# Fitting a minibinder to steroid C26-monooxygenase

A tryptophan, its broad indole ring carried on a helix, marked the site we are going to look at. It belonged to our target, steroid C26-monooxygenase from Mycobacteriaceae, and the binder facing it was a helical miniprotein of 66 residues. Every structure and outcome here was computed, with no affinity measurement behind it.

The target sequence: MFRACPTVDVDLPDGTAAVAVARQSDVRTVLSDDRFSRAQFRMRTPSAGSDFGLVNVDPPLHTVRRRLLRGWLTMRSAQQARPRIELVANGLVDDLLEKGPPADIYAQFCHPFPTLVHMDLLGLDVADLPYLAPRLAVAWSSDRYHGDEAANQLREYLASQIARARRAGAAGGLIAALARQDPASGLTDPEIVALSMGLLMAGAETTGSHLALSLVEILERPGLADELRHNPGAIPSAVEELLRWVWFDGRAGGPGKPHVATADVELHDRLISKGQVVIPLVDVANRDPDVFADPDDFCPHRYPNPHLGFGHGRHQCIGMAFARVELQVALQVVLSRLDGMALVPGARINWRTGIFTRGVSDLPVTWRRGGQ

The starting binder: MKSFEEAKKEIKRLFEEFKKEYGPGSGLSKSERRFAFRAEILYPIMYKFPDFFGSEFTKTVRELFE

In silico complex, binder last:
């Protein structure tokens, strides 16, 4: 066992003093113990007024909202959706092949692909993608003036969809299902809007960003794209290793979001005092040598792979089943159909850190045209 | 720290100080030293200045331990 359990004093970007914990066991404790609160920390996130229904909410409200969504986001539901997810991915690649290389695969695939999948889950019209996609791209960016305006426009759009679903009475998808629940036991319209925003963000800002970062990792490793192209059975394990490997947390943190201690808690070698801000360093915990053999090596066949890429405990990503299927389908379709895909030589990657996640602003790629 | 190059230079400086305490004679494996450096030095700086770090930063850390 690593003898020192590193806990470190840090400053957040706004100057708030915090304690970071890095050992996987301590990170799991912070993420699962009720004496650590995300809700008390959200008061320090100045521009993100929405909690997206689950991210910044403590039990018991978190448990109720999560239960209402659980049946829609199971692995069974994600596998049942796989043929539709494949159609979306193939349609976007058809467009890329028609236009020809070079292309910005982030703008033309990574961003719209999970957005369309999640729009379909919500029961939204795919014709609305040109309205939604640019607003999703900016809503959770560091540009808070235009981001706040875009977020308000998205909320107004979703409110109109709830009203439409109630008037129509026969609309399908998750928004309509939530809108039809008994008012005494169901969600309010603002709560449905917040949860729907979270699912759209999980398409564009989370899965889309992770997919783009994953493609960078694959394309920068000689031979890996060809290995996955010729052995698609390896894609599920490669996706899990990408989830362990990619540094994904943004400014406000995704899985590694700061918490406030609501009581005194002893972690390994440190007393965490009530009121202290604690940062569970998920990306560092995914490198913990007590958990992972050769933690600094990217191993596409790594098994077991107990990574924390979807977090842990009560705030574990409710959409992780869909995200896994989306990442698997995306890699399968893109690597098989964009023959010899590579980063455009000499192109700079424009790295981006959003509110919740890290990603890229663009990703220029090229590939071989038609059997050449 | 306002640029990636300034952050990279500071991380290299802190790595040299880190080696005085956690070098090969410390009784720690290479992976344990990399883990300690990430937790104690690297990620605290990255949390303070999140705009400047990505896969280039991971490459920088790998190079320091080679």
């Amino acid at each position: 066992m690593f003898r020192a359990c590193p806990t470190v004093d840090v400053d957040l970007p706004d100057g708030t003093a915090a304690v970071a914990v890095a050992r996987q066991s301590d990170v799991r404790t912070v993420l699962s113990d009720d004496r650590f609160s995300r809700a008390q920390f959200r008061m320090r996130t100045p521009s993100a007024g929405s909690d997206f229904g689950l991210v910044n909410v403590d039990p018991p409200l978190h448990t109720v909202r999560r239960r209402l969504l659980r049946g829609w986001l199971t692995m069974r539901s994600a596998q049942q959706a796989r043929p539709r997810i494949e159609l979306v991915a193939n349609g976007l690649v058809d467009d890329l092949l028609e236009k020809g290389p070079p292309a910005d695969i982030y703008a033309q695939f990574c961003h719209p692909f999970p957005t369309l999948v999640h729009m379909d889950l919500l029961g939204l019209d795919v014709a609305d993608l040109p309205y939604l996609a640019p607003r999703l791209a900016v809503a959770w960016s560091s540009d808070r003036y235009h981001g706040d305006e875009a977020a308000n426009q998205l909320r107004e759009y979703l409110a109109s969809q709830i009203a439409r679903a109630r008037r129509a009475g026969a609309a399908g998808g998750l928004i309509a299902a939530l809108a039809r629940q008994d008012p005494a036991s169901g969600l309010t319209d603002p709560e449905i809007v917040a949860l729907s925003m979270g699912l759209l963000m999980a398409g564009a800002e989370t899965t889309g960003s992770h997919l783009a970062l994953s493609l960078v990792e694959i394309l920068e490793r000689p031979g890996l794209a060809d290995e996955l192209r010729h052995n698609p059975g390896a894609i599920p394990s490669a996706v899990e290793e990408l989830l362990r490997w990619v540094w994904f947390d943004g400014r406000a943190g995704g899985p590694g979001k700061p918490h406030v201690a609501t009581a005194d808690v002893e972690l390994h070698d440190r007393l965490i005092s009530k009121g202290q801000v604690v940062i569970p360093l998920v990306d560092v915990a995914n490198r913990d040598p007590d958990v992972f053999a050769d933690p600094d090596d990217f191993c596409p066949h790594r098994y077991p792979n107990p990574h924390l890429g979807f977090g842990h405990g009560r705030h574990q990503c409710i959409g992780m089943a869909f995200a896994r299927v989306e990442l698997q389908v995306a890699l399968q379709v893109v690597l098989s159909r964009l023959d010899g895909m590579a980063l455009v030589p000499g192109a700079r990657i424009n790295w981006r850190t959003g509110i919740f996640t890290r990603g890229v602003s663009d990703l220029p790629v090229t590939w071989r045209r038609g059997g050449q | 720290m306002k640029s990636f190059e300034e952050a990279k230079k500071e991380i290299k400086r802190l790595f040299e100080e880190f080696k005085k305490e956690y070098g090969p004679g410390s009784g720690l494996s290479k992976s344990e030293r990399r883990f300690a450096f990430r937790a104690e030095i690297l990620y605290p700086i990255m949390y303070k200045f999140p705009d400047f770090f990505g896969s280039e930063f991971t490459k920088t850390v790998r190079e320091l331990f080679e």

That tryptophan was W247. At the start, M46 and Y43 on the binder's second helix lay against it. Earlier in the same helix, F35 sat among target residues P6, A22, R23, V284, R287, D288 and P289, while binder R34 and R38 formed salt bridges with target D296. Each design was made from the best one so far, the incumbent, and compared with it.

## F35->N

The replacement F35->N scored below the starting design. A large hydrophobic ring gave way to a short polar amide, and the binder could no longer be placed with confidence. Asparagine was probably a poor partner for the target's nonpolar P6, V284 and P289.

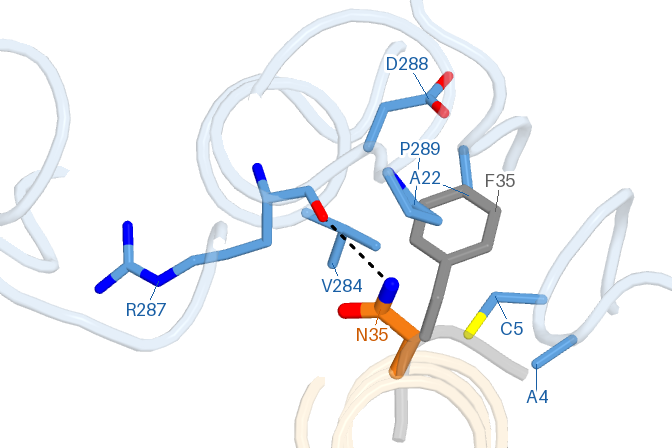
F35->N is shown with the old side chain in gray, the new one in orange and target residues, including A22, V284 and P289, in blue. Dashes in these pictures mark polar contacts in a single prediction; the text goes by what most predictions agree on, which may be fewer bonds.

## F35->G

With F35->G, predicted binding was reduced. No reliable arrangement emerged, so we can only infer the cause: glycine offered nothing to fill the ring's space, and it tends to loosen helices.

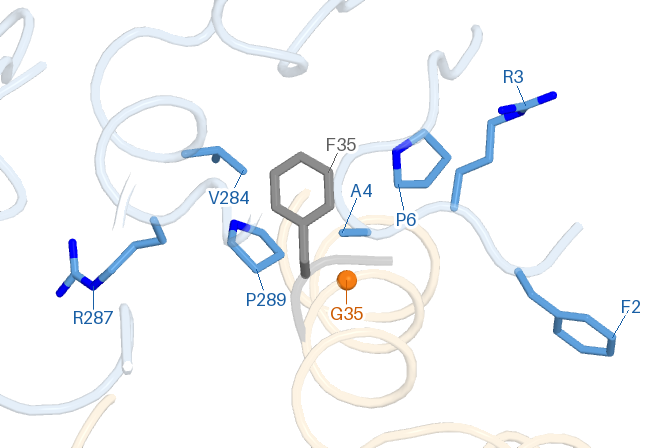
F35->G is shown near target P6, V284, R287 and P289.

## F35->L

F35->L ranked lower than the start. Leucine kept the position hydrophobic, yet the binder's placement was uncertain. That suggested the size or flatness of phenylalanine mattered as well.

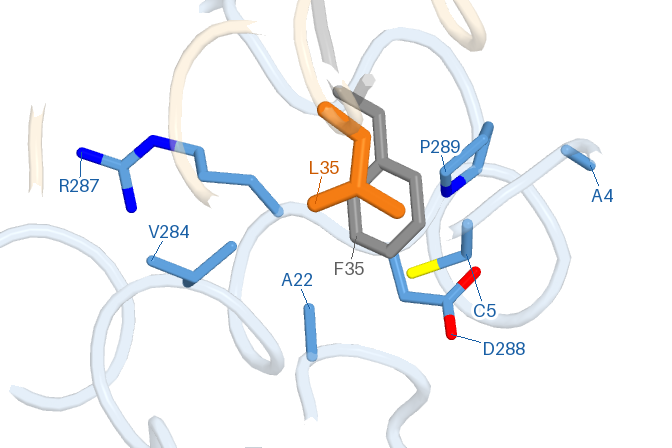
Target A22, V284, D288 and P289 are drawn around F35->L.

## K48->F

K48->F was predicted to weaken binding. This lysine, late in the binder's second helix, had no lasting contact with the target, and the phenylalanine version gave no dependable complex. The contacts did not explain the loss.

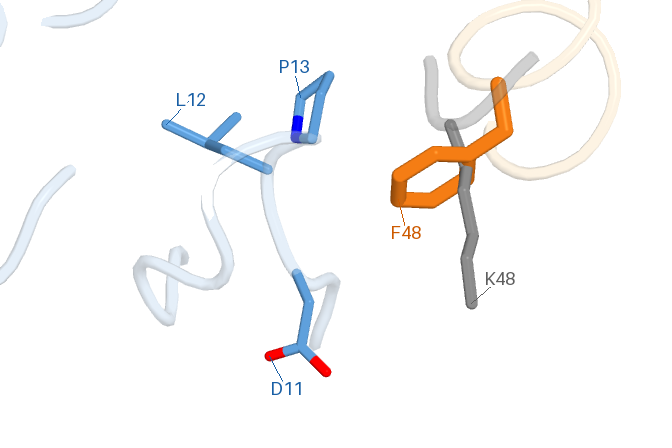
K48->F appears with target D11, L12 and P13.

## K48->N

Predicted binding was essentially unchanged by K48->N. Neither side chain engaged the target consistently. Binder Y43 picked up a contact with target V10 to no evident benefit, and the start remained the incumbent.

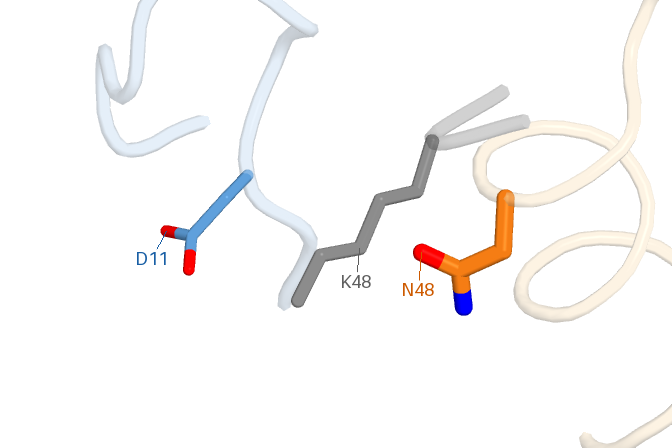
K48->N is shown with target D11.

## F35->R

The design with F35->R scored below the incumbent. Arginine might have paired with target D288, but no trustworthy pose formed. It also brought positive charge toward target R23 and R287, plausibly a poor exchange for the ring.

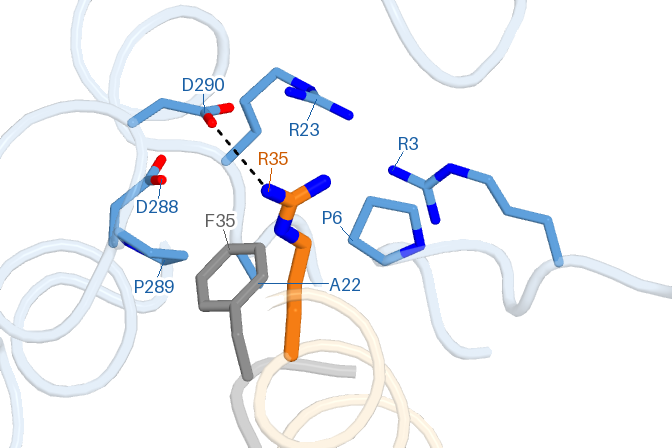
F35->R is drawn with target R23, D288, P289 and D290.

## F35->Y

F35->Y reduced predicted binding. Tyrosine added only a hydroxyl, yet the binder's position became uncertain. Perhaps the space around the ring offered that group neither room nor a hydrogen-bond partner.

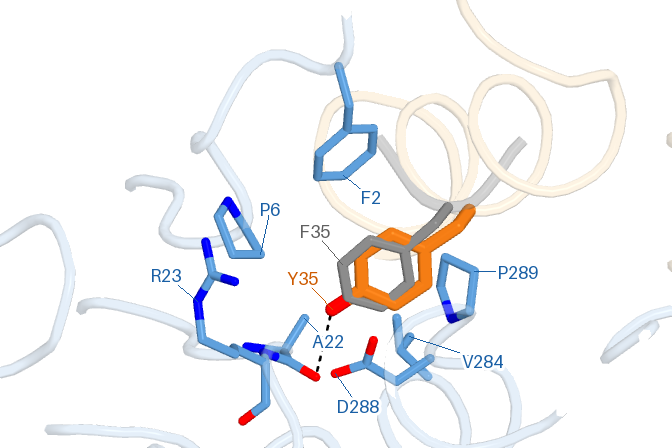
F35->Y appears among target P6, A22, R23 and V284.

## F53->P

F53->P improved predicted binding, and this design became the incumbent. In the loop after the binder's second helix, F53 had made a backbone hydrogen bond to target R358. Proline instead rested against target W351. Proline rings sit well on aromatic faces, and the restricted backbone may also have steadied the loop.

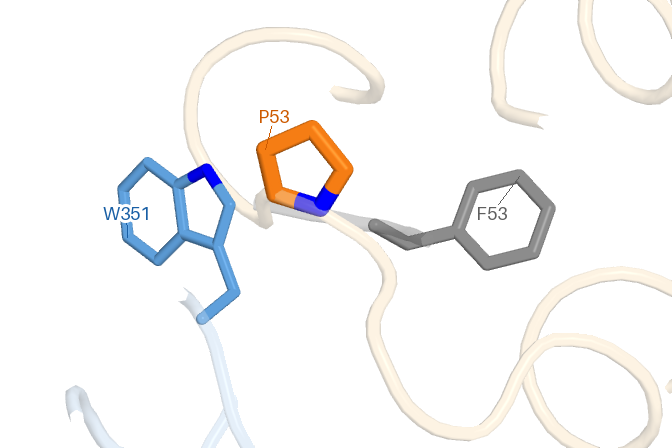
F53->P is shown beside target W351, with the old binder laid onto the new pose.

## S31->Y

S31->Y ranked lower than the new incumbent. Near the beginning of the second helix, serine had touched target P289. Tyrosine kept that contact, reached target P295 and hydrogen-bonded to D294, but binder R34 lost its packing against target D296. The bulky ring may have disturbed its neighbors by more than its own contacts repaid.

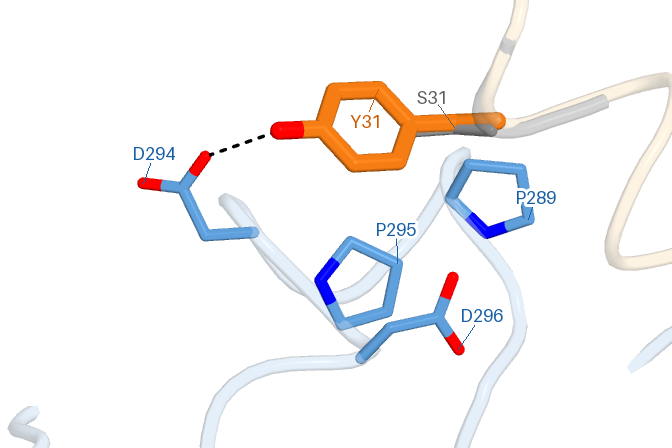
S31->Y is drawn with target P289, D294, P295 and D296.

## E21->G + F35->L + T58->V

Together, E21->G + F35->L + T58->V scored below the incumbent. Position 21, in the first helix, had no persistent target contact before or after. Valine at 58, in the third helix, kept target W245 and added W247. Leucine at 35 touched target P6, V284, D288 and P289, but lost A22, R23 and R287. This looser fit agreed with the result for leucine alone, although the other replacements could have contributed.

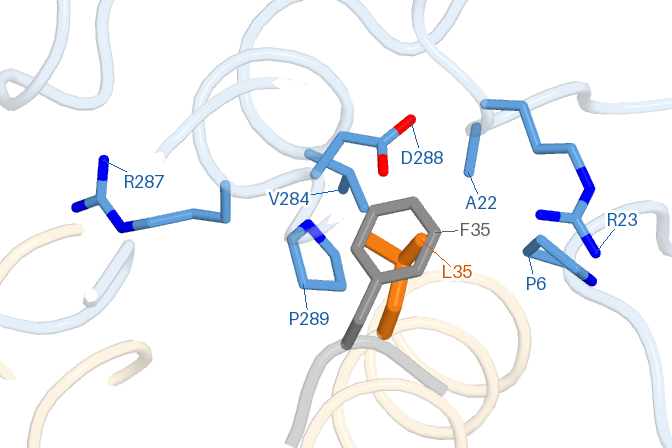
F35->L is shown among target P6, A22, R23, V284 and R287.

## M46->S

M46->S was predicted to strengthen binding and was carried forward. Methionine had lain against target W247, whereas serine only grazed target R358. Meanwhile, binder F57 came into contact with W247, and binder Y43 with target A20. The smaller residue may have let an aromatic ring from the third helix reach the tryptophan.

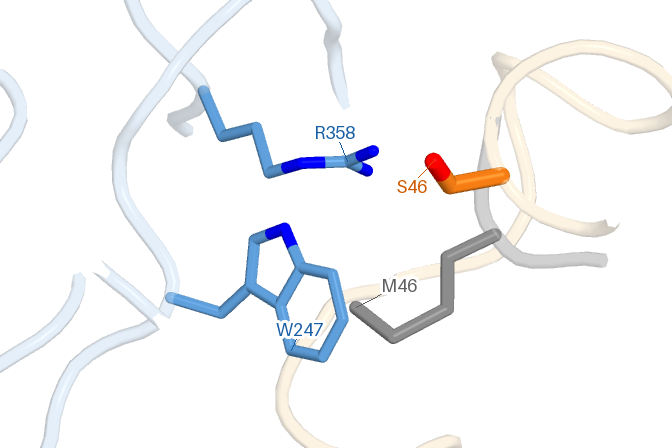
M46->S appears with target W247 and R358.

## S31->N + Y43->V

The pair S31->N + Y43->V ranked higher and took over as incumbent. Asparagine touched target P289 and P295, just as serine had. Tyrosine at 43 had spread across target V10, A20, I279 and L281, while valine met L281 and W247. Binder Y47 shifted from target L12 and P13 to A252. A compact hydrophobic residue may have let the helix settle differently, but neither replacement was tested alone.

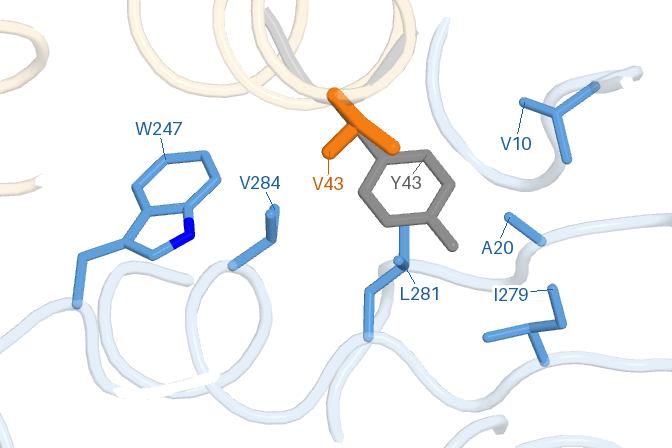
Y43->V is drawn with target V10, A20, W247, I279 and L281.

## R34->I + E40->W + L42->F

Predicted binding was improved by R34->I + E40->W + L42->F, and all of these second-helix replacements were kept. Leucine at 42 had scarcely reached target W247, but phenylalanine pressed against W247, L281 and V284. Tryptophan at 40 lay on target V8, which glutamate had only brushed. Isoleucine at 34 gave up the salt bridge to target D296. The added hydrophobic contact plausibly outweighed that loss, though the credit belonged to the set as a whole.

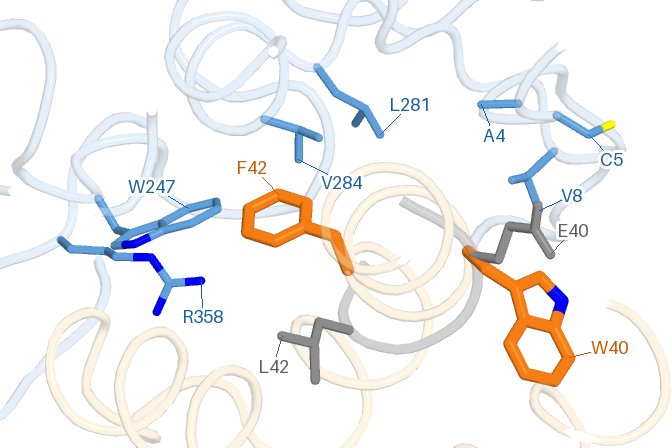
L42->F and E40->W are shown with target V8, W247, L281 and V284.

## F35->D + S55->F

F35->D + S55->F scored far below the incumbent. Of the ring's packing partners, aspartate retained only target P289, and it put a negative charge beside target D288. Position 55, in the third helix, made only glancing contact either way. Lost packing and repulsion at 35 seemed the likelier cause, although the design did not separate the replacements.

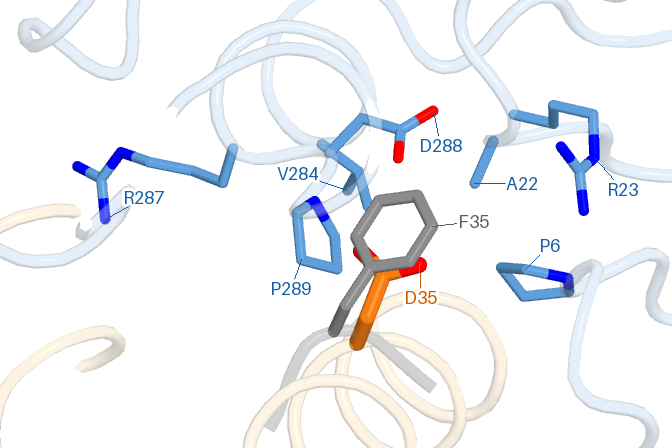
F35->D appears among target R23, V284, D288 and P289.

## F35->K

F35->K greatly reduced predicted binding. Lysine formed salt bridges with target D288 and D290 and still touched P6 and P289. However, it lost target A22, V284 and R287 and sat near the positive R23. Charge pairing apparently could not make up for a well-fitted ring.

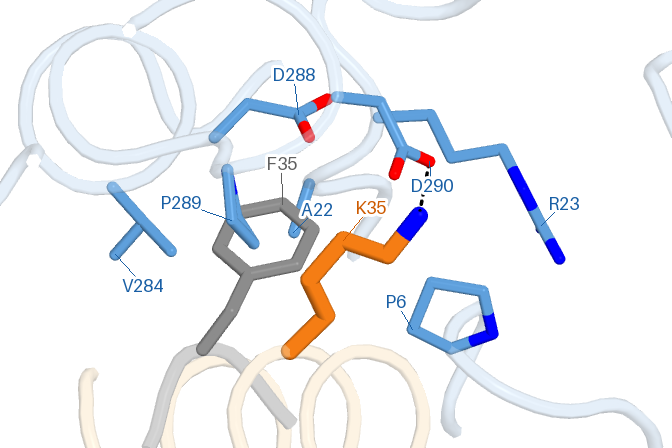
F35->K is drawn with target P6, R23, D288, P289 and D290.

## Y47->V

Y47->V ranked about level with the incumbent, which kept its tyrosine. Late in the second helix, that ring had touched target L12, P13 and A252. Valine met P13 and P255, and binder P50 gained contact with target R251. This region seemed to accept either set of contacts.

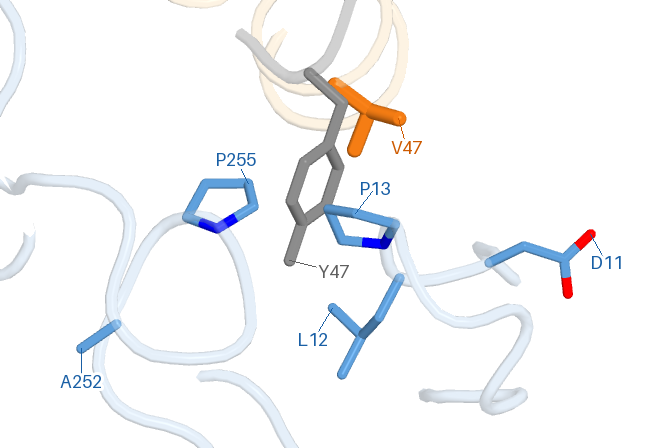
Y47->V is shown with target L12, P13, A252 and P255.

## E32->D + F35->V + F42->S

The combination E32->D + F35->V + F42->S was predicted to weaken binding sharply. Aspartate at 32 gained a salt bridge to target R23 but stayed near the negative D290. Valine at 35 held target P6, A22 and P289 while losing R23, V284, R287 and D288. Serine at 42 merely skimmed target W247, L281 and V284. Removing both rings probably stripped away important packing, though their separate costs remained unknown.

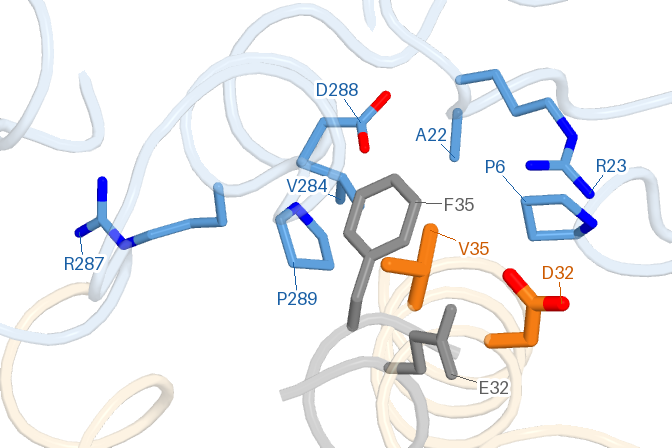
F35->V and E32->D appear with target P6, A22, R23 and P289.

## The resulting binder

The best design overall carried S31->N + R34->I + E40->W + L42->F + Y43->V + M46->S + F53->P. It ranked far higher than the start, and its interface was predicted with confidence.

Its sequence: MKSFEEAKKEIKRLFEEFKKEYGPGSGLSKNERIFAFRAWIFVPISYKFPDFPGSEFTKTVRELFE

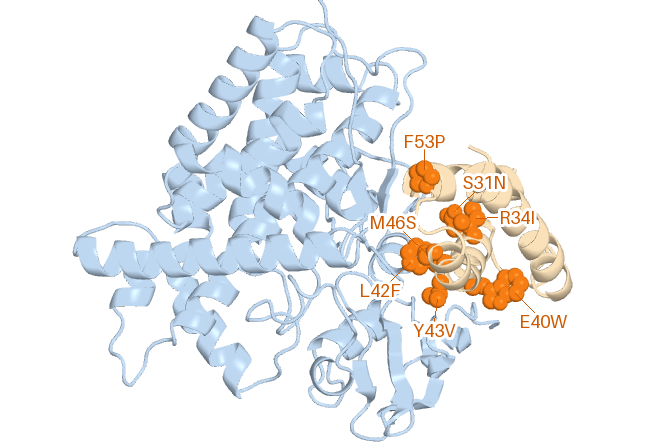
The whole final complex is shown with the target in pale blue, the binder in pale orange and side chains that differ from the start as orange spheres.

## What this target asked of a binder

Above all, the predictions favored phenylalanine at binder position 35, among target P6, A22, R23, V284 and R287 to P289. Every design that replaced it ranked lower, even with leucine or tyrosine.

Around target W247, they favored aromatic rings at binder positions 42 and 57, with a small serine at 46 that hydrogen-bonded to target R358 in the final model. Proline at binder position 53 suited target W351. Phenylalanine at 42, valine at 43, asparagine at 31, isoleucine at 34 and tryptophan at 40 were supported only in combinations. Polar contacts completed the modelled interface: binder R38 paired with target D296, T58 hydrogen-bonded to target W247 and R287, and the binder's loop backbone bonded to target T353 and R358.

Binder position 47 tolerated valine, and 48 tolerated asparagine. The predictions argued against tyrosine at 31, phenylalanine at 48 and, most strongly, trading the ring at 35 for a charge, even one that made salt bridges. They favored close-fitting hydrophobic rings, with neighbors small enough to give them room.